# Single-Residue Replacements in a Nanobody Against a Response Regulator Domain from Melioribacter

The target is the response regulator domain-containing protein from Melioribacter; the sequence shown may be one domain of it.

Target sequence: MSYILLIDEDLNFRGLLKKFIEKKFMTKVVEVNSEKEALDKIDRRKPRMVFINTDADFGSGLDFLETLKSFEVPVIALTANNEREYIEKLISYRIEGCLLKTDVLSQLAERLERIFHRYEHLYV

Starting nanobody, numbered sequentially along the chain: QVQLQESGGGLVQAGGSLRLSCAASGSVAGIDFAGWYRQAPGKQREFVAISLKSRIRYAGSVKGRFTISRDNAKNTVYLQMNSLEPEDTAVYYCNVLISNRFYWGQGTQVTVSA

The two are predicted to dock like this:
């Protein structure tokens, strides 16, 4: 059974995102709080996609992006930091998208729809 | 506090072999992730091989030629590199996750001559 891995300490945003993804896209979301927990899940079963909070206070988040790239899974960054230079740095890791945690729900829903549509075609 | 010591690099002719070692010392409770990455001049660093507890992955350019392994008693990670090609010339870096922190080695030069 495929699943989506969600790495974020923010229980409120994490719960909102999980609920939306599971209802809209019928895909199980597994939540973790740390890179070690994430690696343990990936070791058991490769996720279909990873959502990861990359804010500076999340520890080694940017180093972990390089690690995630080596598993060849789509990675979507979650961040409250909308500074241009920070977003540009995230993009340099060749991630598949970025969600701003401060966006209103309708904008988040729209961005998620585009992300999932892009990757649903890989199951043809 | 964890410290990494890399060794085993050097100059080798094409077709040859090298074995890189990365020994972790200090407060090592276990290695949750081990990886080897490399950076050639003018290029971005790229993964070469990674090892989780039960999964191992290789970059396409090295699979079949390189083997990552561990010695848990010595807290050491290895990269056996066979059938080396000039395109394998790079600085190789060990990367490990120990106690929720990533550690990088200082890098060891591998040079493969034609």
């Amino acid at each position: 059974m495929s699943y989506i891995l969600l790495i974020d300490e923010d229980l409120n945003f994490r719960g909102l995102l999980k609920k939306f993804i599971e209802k809209k896209f019928m895909t199980k979301v597994v939540e973790v709080n740390s890179e070690k927990e994430a690696l343990d899940k990936i070791d058991r079963r490769k996720p279909r996609m990873v959502f990861i909070n990359t804010d500076a206070d999340f520890g080694s988040g940017l180093d972990f992006l390089e690690t995630l790239k080596s598993f060849e899974v789509p990675v979507i960054a979650l961040t409250a930091n909308n500074e241009r230079e920070y977003i540009e740095k995230l993009i340099s890791y060749r991630i598949e998208g970025c969600l701003l945690k401060t966006d209103v729900l309708s904008q988040l829903a729209e961005r998620l729809e585009r992300i999932f549509h892009r990757y649903e075609h890989l199951y043809v | 506090q964890v410290q990494l010591q890399e060794s085993g690099g050097g100059l080798v002719q094409a077709g040859g072999s090298l074995r890189l070692s990365c020994a972790a010392s200090g407060s090592v409770a276990g290695i949750d992730f081990a990886g080897w990455y490399r950076q050639a001049p003018g290029k971005q660093r790229e993964f070469v091989a990674i090892s989780l507890k039960s999964r191992i992955r290789y970059a396409g350019s090295v699979k079949g030629r390189f083997t990552i392994s561990r010695d848990n008693a010595k807290n050491t990670v290895y990269l056996q590199m066979n059938s080396l090609e000039p395109e394998d010339t790079a600085v190789y870096y060990c990367n490990v996750l120990i106690s929720n922190r990533f550690y990088w080695g200082q890098g060891t030069q591998v040079t493969v001559s034609a």

Nothing here was measured at the bench: the structures, and every effect on binding, are predictions from a model.

1. The first candidate carries p.Leu52Lys, in CDR2 of the binder. In the starting design, which serves as the first parent sequence, Leu52 lies against the target's Leu39, Asp43 and Phe71. Once the p.Leu52Lys variant is adopted, the binder is predicted to hold the target far more loosely, so the parent sequence stays unchanged. The model finds no reliable placement for the complex, and the contacts of Lys52 cannot be read. A likely reason is that a charged side chain is poorly suited to a spot where leucine meets the nonpolar Leu39 and Phe71.

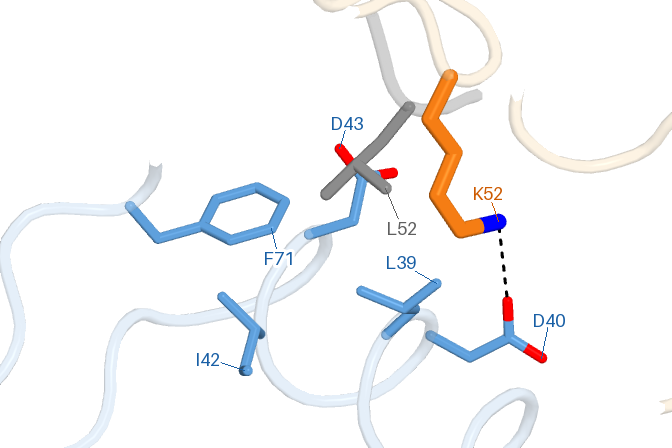
Close-up of p.Leu52Lys with the target's Leu39, Asp40, Ile42, Asp43 and Phe71; the old side chain is gray, the new one orange and the target's residues blue. Each close-up shows one of several predicted models, with close polar atoms joined by dashes; a bond that most other predictions lack is treated as absent in the text.

2. The next candidate carries p.Arg57Asn, also in CDR2. Arg57 hydrogen-bonds to the backbone of the target's Ser70, lies against Phe71 and forms a salt bridge with Glu72, but it also sits near Lys46, which has the same charge. Seemingly, the p.Arg57Asn variant's predicted affinity for the target, compared with that of the parent sequence, is higher, and the replacement is carried forward. Asn57 keeps the hydrogen bond to the backbone of Ser70 and gives up the other contacts. Relief from the repulsion by Lys46 may contribute, although the count of favorable contacts alone would not suggest a gain.

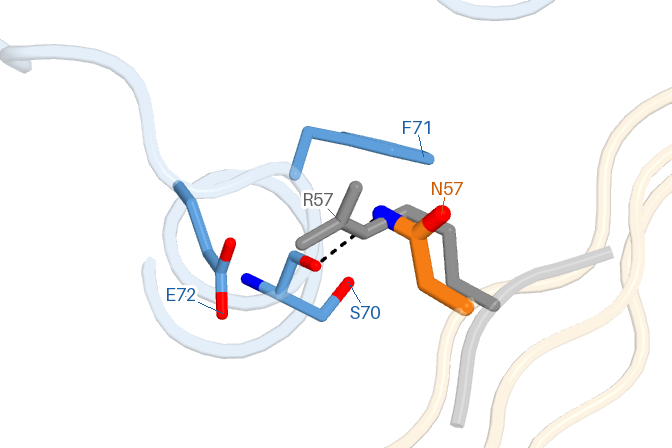
Close-up of p.Arg57Asn with the target's Ser70, Phe71 and Glu72.

3. Here the replacement is p.Phe33Thr, in CDR1. Phe33 rests on the target's Leu39 and Thr67. In the p.Phe33Thr variant, predicted recognition of the target is about equal to that of the parent sequence, which is retained. Thr33 has only a marginal contact with Leu39. Elsewhere in the binder, Ile50 loses its contacts with Ser70 and Phe71, while Tyr37 gains a hydrogen bond to Thr67 and Gln44 exchanges a hydrogen bond to Arg94 for one to Ser92. Asp32 also comes near Asp40, which has the same charge. The new hydrogen bond may offset part of the lost nonpolar contact, but the contacts do not clearly explain why the balance comes out even.

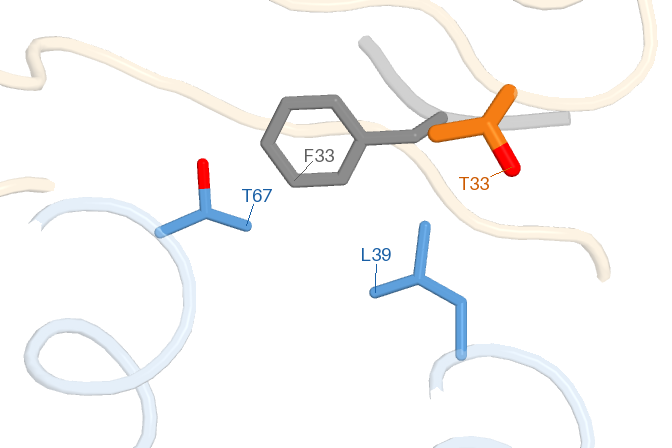
Close-up of p.Phe33Thr with the target's Leu39 and Thr67.

4. This candidate carries p.Ser54Arg, in CDR2. Ser54 makes two kinds of hydrogen bond to the target's Asp43, one from its backbone and one from its side chain. The binder with p.Ser54Arg is predicted to match the parent sequence, more or less, and the parent sequence is kept. Arg54 retains the backbone hydrogen bond, lies against Asp43 and forms a salt bridge with it, but it also brings its positive charge close to the target's Arg44. Attraction to one neighbor and repulsion from the other may roughly cancel.

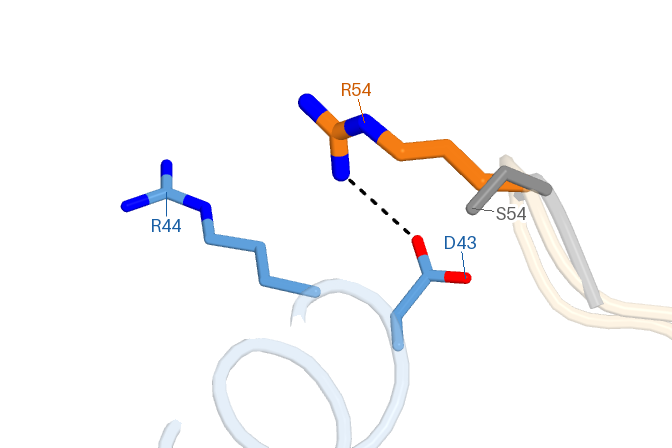
Close-up of p.Ser54Arg with the target's Asp43 and Arg44.

5. Position 52 is altered again, this time by p.Leu52Pro. As before, Leu52 touches the target's Leu39, Asp43 and Phe71. Against the target, the p.Leu52Pro variant is predicted to perform worse than the parent sequence, which therefore stands. Pro52 still meets Asp43 and Phe71 but no longer reaches Leu39. New contacts appear elsewhere, from Phe33 to Phe71 and from Phe47 to Glu72, and Lys53 comes near Lys36, which has the same charge. The smaller proline side chain probably fills the nonpolar site less completely than leucine does.

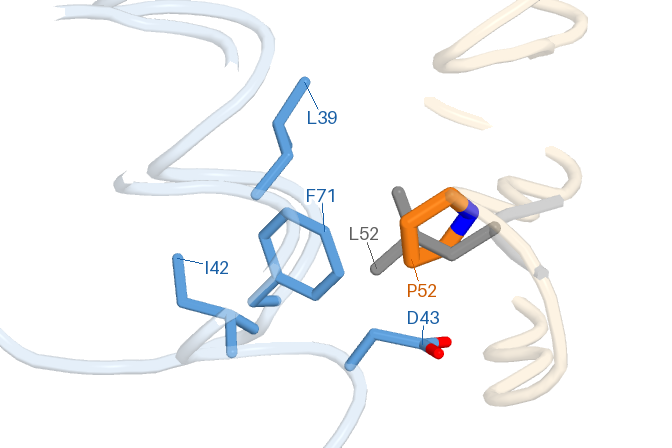
Close-up of p.Leu52Pro with the target's Leu39, Ile42, Asp43 and Phe71.

6. The replacement is now p.Lys53Tyr, next door in CDR2. Lys53 has only a slight contact with the target's Asp43. Once the p.Lys53Tyr variant is adopted, the binder is predicted to hold the target about as before, and the parent sequence is not changed. Tyr53 hydrogen-bonds to Lys36 and rests on Asp43. Around it, Phe33 moves its contact from Leu39 to Phe71, Phe47 reaches Glu72, and Arg55 gains contact with Phe71 but loses a hydrogen bond to the backbone of Asp43. Asp32 also loses its close packing with Lys36. The added contacts of tyrosine are plausibly balanced by these losses.

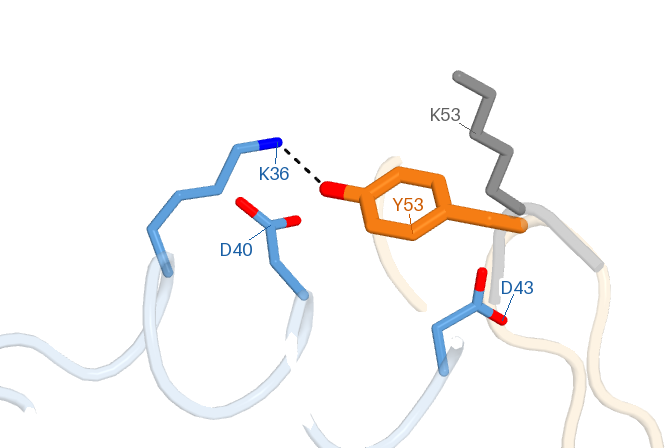
Close-up of p.Lys53Tyr with the target's Lys36, Asp40 and Asp43.

7. The candidate carries p.Leu52Ile, which exchanges one branched nonpolar side chain for another. Leu52 touches the target's Leu39, Asp43 and Phe71. Seemingly, the p.Leu52Ile variant's predicted affinity for the target, compared with that of the parent sequence, is about the same, and leucine remains in the parent sequence. Ile52 meets the same three residues. Elsewhere, Phe47 gains a contact with Glu72 and Phe102 loses one with Glu35. The similar size and polarity of the two side chains probably account for the small effect.

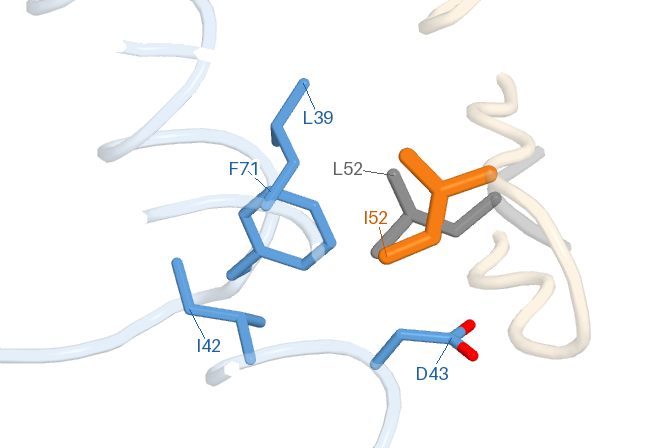
Close-up of p.Leu52Ile with the target's Leu39, Ile42, Asp43 and Phe71.

8. Attention returns to CDR1 with p.Asp32Ile. Asp32 lies against the target's Lys36 and forms a salt bridge with it. In the p.Asp32Ile variant, recognition of the target is predicted to be improved over the parent sequence, and the replacement is carried forward alongside Asn57. Ile32 still rests on Lys36, though the salt bridge is gone. Phe33 gains contact with Phe71, Phe47 with Glu72 and Leu52 with Ile42, while Arg55 loses a hydrogen bond to the backbone of Asp43. One possible reading is that nonpolar contact with the carbon chain of Lys36 is worth more here than the charge pairing.

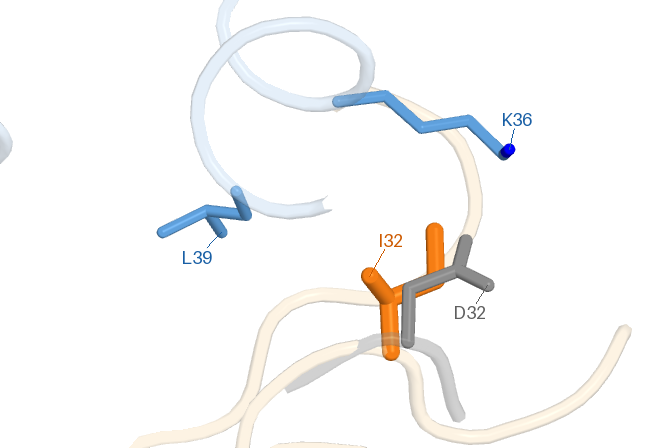
Close-up of p.Asp32Ile with the target's Lys36 and Leu39.

9. In the updated parent sequence, Leu52 touches the target's Ile42 as well as Leu39, Asp43 and Phe71. The candidate replaces it through p.Leu52Glu. The binder with p.Leu52Glu is predicted to underperform the parent sequence by a large margin, and leucine is retained. Once more the model gives no dependable arrangement of the complex, so no new contacts can be described. A negative charge among nonpolar neighbors, with the acidic Asp43 also close by, is a likely handicap.

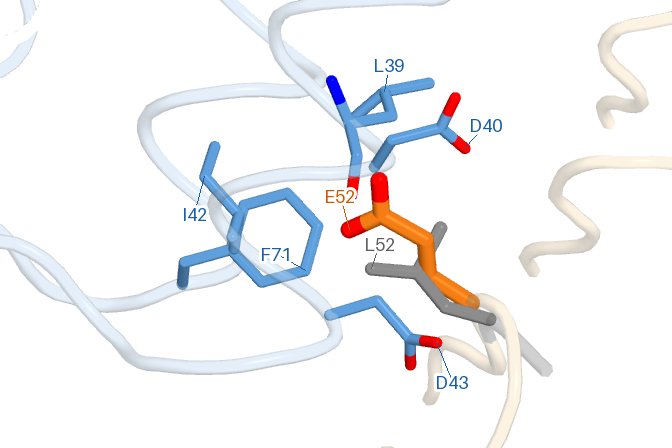
Close-up of p.Leu52Glu, with the variant laid onto the earlier design's pose, and the target's Leu39, Asp40, Ile42, Asp43 and Phe71.

10. The replacement p.Ser54Arg is tried again, now in the presence of Ile32. Ser54 still hydrogen-bonds to the target's Asp43 through both backbone and side chain. Against the target, the p.Ser54Arg variant is predicted to perform about on par with the parent sequence, which continues unaltered. Arg54 keeps the backbone hydrogen bond and forms a salt bridge with Asp43, again with the like-charged Arg44 nearby. As in the earlier background, the gain from one charge may be offset by the other.

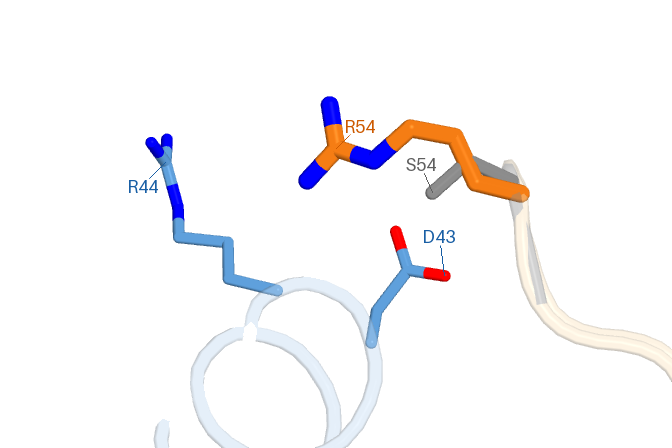
Close-up of p.Ser54Arg in the updated parent sequence with the target's Asp43 and Arg44.

11. This candidate carries p.Leu52Tyr, a larger, aromatic side chain with a polar hydroxyl group. The leucine it replaces touches the target's Leu39, Ile42, Asp43 and Phe71. Once the p.Leu52Tyr variant is adopted, the binder is predicted to hold the target far more loosely, so the parent sequence is unchanged. Tyr52 meets Leu39 and Asp43 and hydrogen-bonds to Asp40, but it loses Ile42 and Phe71. Elsewhere, Lys53 gains a salt bridge with Asp40, whereas Arg45 loses its salt bridge with Glu66. Tyr37 and Gln44 also change hydrogen-bonding partners. Tyrosine is probably too bulky for this site, and the new polar contacts do not appear to compensate.

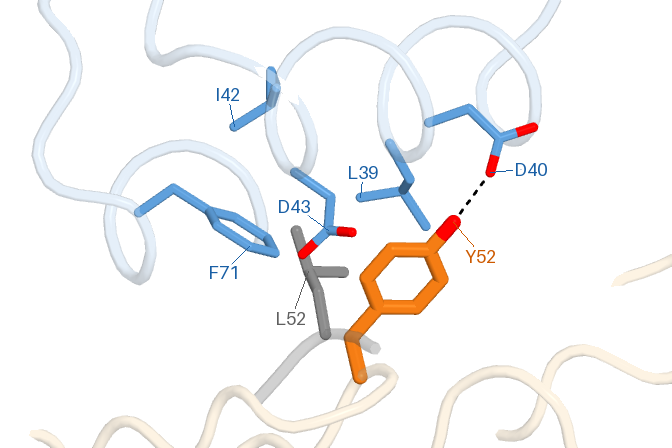
Close-up of p.Leu52Tyr with the target's Leu39, Asp40, Ile42, Asp43 and Phe71.

12. The replacement p.Asn57Arg restores the original residue at position 57. In the current parent sequence, Asn57 hydrogen-bonds to the backbone of the target's Ser70 and to Glu72. Seemingly, the p.Asn57Arg variant's predicted affinity for the target, compared with that of the parent sequence, is lower, and asparagine stays. Arg57 keeps the hydrogen bond to Ser70, lies against Phe71 and forms a salt bridge with Glu72. Nearby, Phe47 loses Glu72, Leu52 loses Ile42, and Arg55 exchanges contact with Phe71 for a hydrogen bond to the backbone of Asp43. The bulk of arginine may disturb these neighbors, though the contacts do not settle the matter.

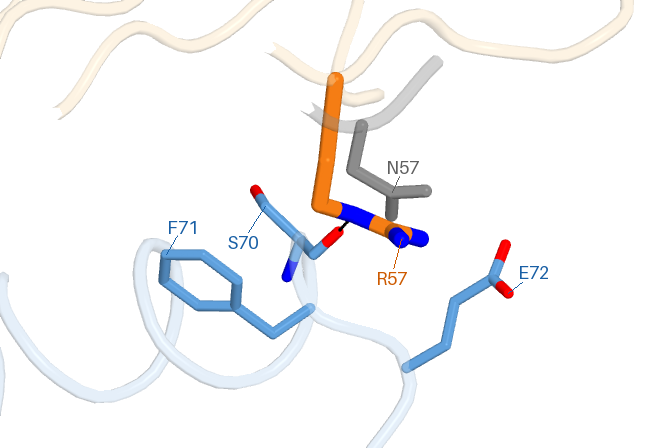
Close-up of p.Asn57Arg with the target's Ser70, Phe71 and Glu72.

13. The candidate carries p.Tyr58Glu, at the next position in CDR2. Tyr58 makes no more than a marginal contact with the target's Glu72. In the p.Tyr58Glu variant, predicted recognition of the target is about equal to that of the parent sequence, and tyrosine is kept. Glu58 has the same marginal contact. With so little interaction on either side of the exchange, a small effect is unsurprising.

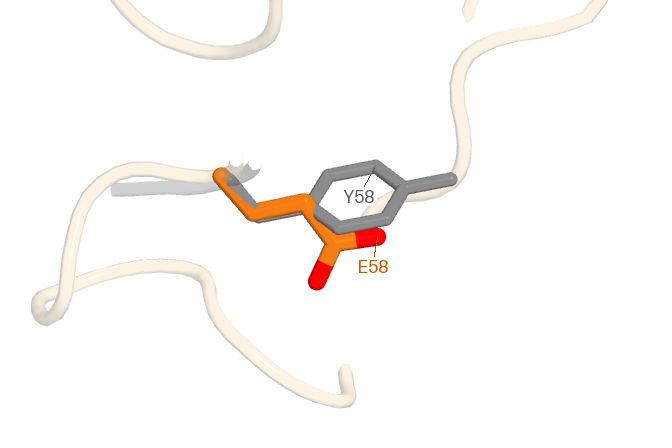
Close-up of p.Tyr58Glu, where no target residue is close enough to be drawn.

14. The replacement p.Leu52Lys is now examined in the updated parent sequence, where Leu52 touches the target's Leu39, Ile42, Asp43 and Phe71. The binder with p.Leu52Lys is predicted to underperform the parent sequence by a wide margin, and leucine is retained. The complex again lacks a trustworthy modelled arrangement. The possible attraction between lysine and Asp43 is evidently not enough in the model, probably because the charge is out of place beside the nonpolar residues.

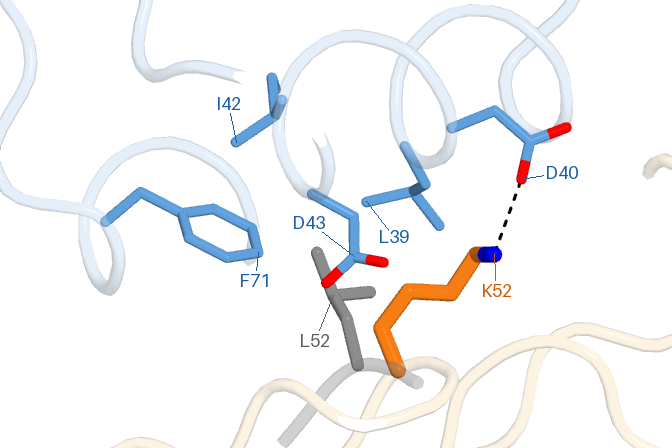
Close-up of p.Leu52Lys in the updated parent sequence with the target's Leu39, Asp40, Ile42, Asp43 and Phe71.

15. In CDR1, p.Ile32Val shortens the side chain that rests on the target's Lys36. Against the target, the p.Ile32Val variant is predicted to perform about on par with the parent sequence, which keeps isoleucine. Val32 preserves the contact with Lys36. Both side chains are nonpolar and branched, and the small difference in size seems to matter little.

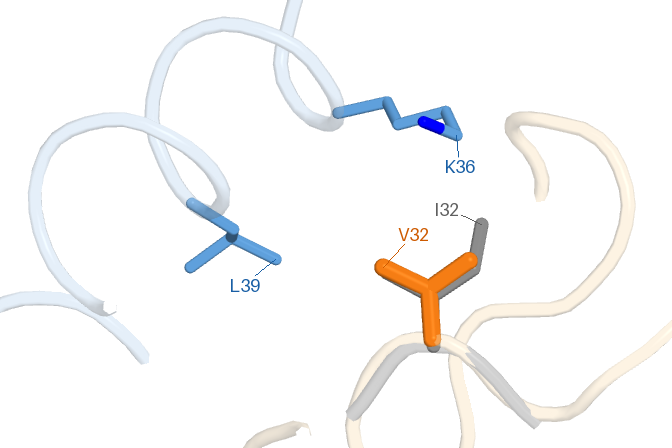
Close-up of p.Ile32Val with the target's Lys36 and Leu39.

16. The last candidate carries p.Leu97Phe, in CDR3. Leu97 has only slight contact with the target's Glu35 and Leu39. Once the p.Leu97Phe variant is adopted, the binder is predicted to hold the target more tightly, and the replacement joins the parent sequence. Phe97 lies against Glu35, Lys36 and Leu39. Phe102 also gains contact with Leu39, and Tyr37 with Ser70, while Arg55 loses Phe71. The larger aromatic side chain probably covers more of the target's surface than leucine does.

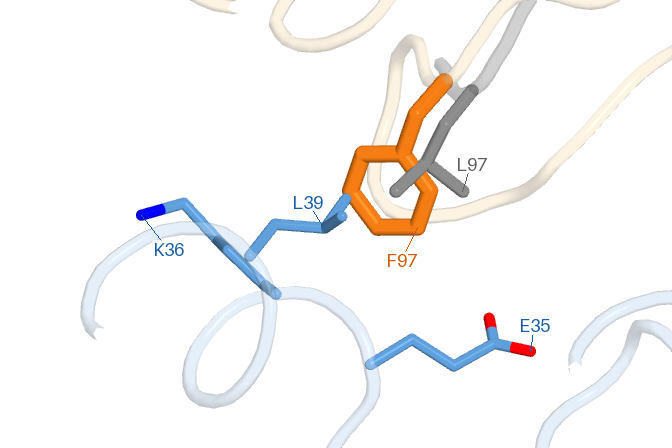
Close-up of p.Leu97Phe with the target's Glu35, Lys36 and Leu39.

The best design overall is this last one, which combines Asn57, Ile32 and Phe97. It is predicted to bind far better than the starting design, although its modelled interface deserves only moderate confidence.

Final nanobody sequence: QVQLQESGGGLVQAGGSLRLSCAASGSVAGIIFAGWYRQAPGKQREFVAISLKSRINYAGSVKGRFTISRDNAKNTVYLQMNSLEPEDTAVYYCNVFISNRFYWGQGTQVTVSA

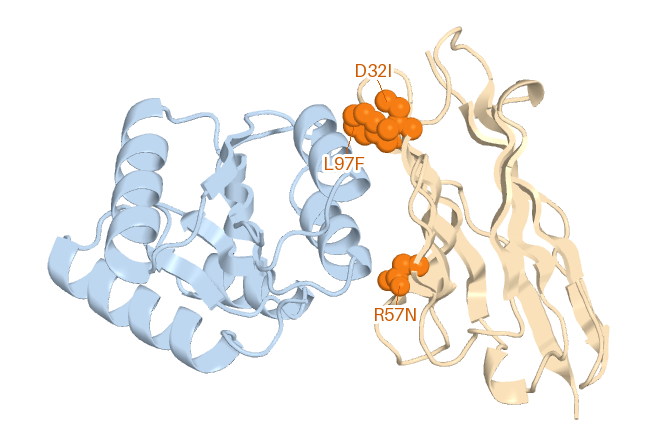
The whole final complex, with the target pale blue, the binder pale orange and the side chains that differ from the start, Ile32, Asn57 and Phe97, shown as orange spheres against the surface that includes Lys36, Ser70 and Leu39.

Taken together, the predictions favor a binder that presents a nonpolar center to this target and places polar groups around it. Position 52 is the most sensitive site tested. It wants a medium-sized, branched nonpolar side chain against Leu39, Asp43 and Phe71: leucine and isoleucine serve about equally, proline is worse, and lysine, glutamate and tyrosine are far worse. At position 32, isoleucine or valine against Lys36 is favored over aspartate, despite the salt bridge that aspartate forms. At position 97, phenylalanine is favored over leucine, probably because it reaches more of Glu35, Lys36 and Leu39.

Position 57 favors asparagine, which hydrogen-bonds to the backbone of Ser70; arginine is predicted to be poorer in both backgrounds, even with its salt bridge to Glu72. Other positions are more forgiving. Serine and arginine are about equivalent at position 54, beside Asp43, as are lysine and tyrosine at 53, tyrosine and glutamate at 58, and phenylalanine and threonine at 33. The clearest thing to avoid is a charge at position 52. The broader caution is that an added salt bridge or hydrogen bond does not by itself promise a better predicted binder.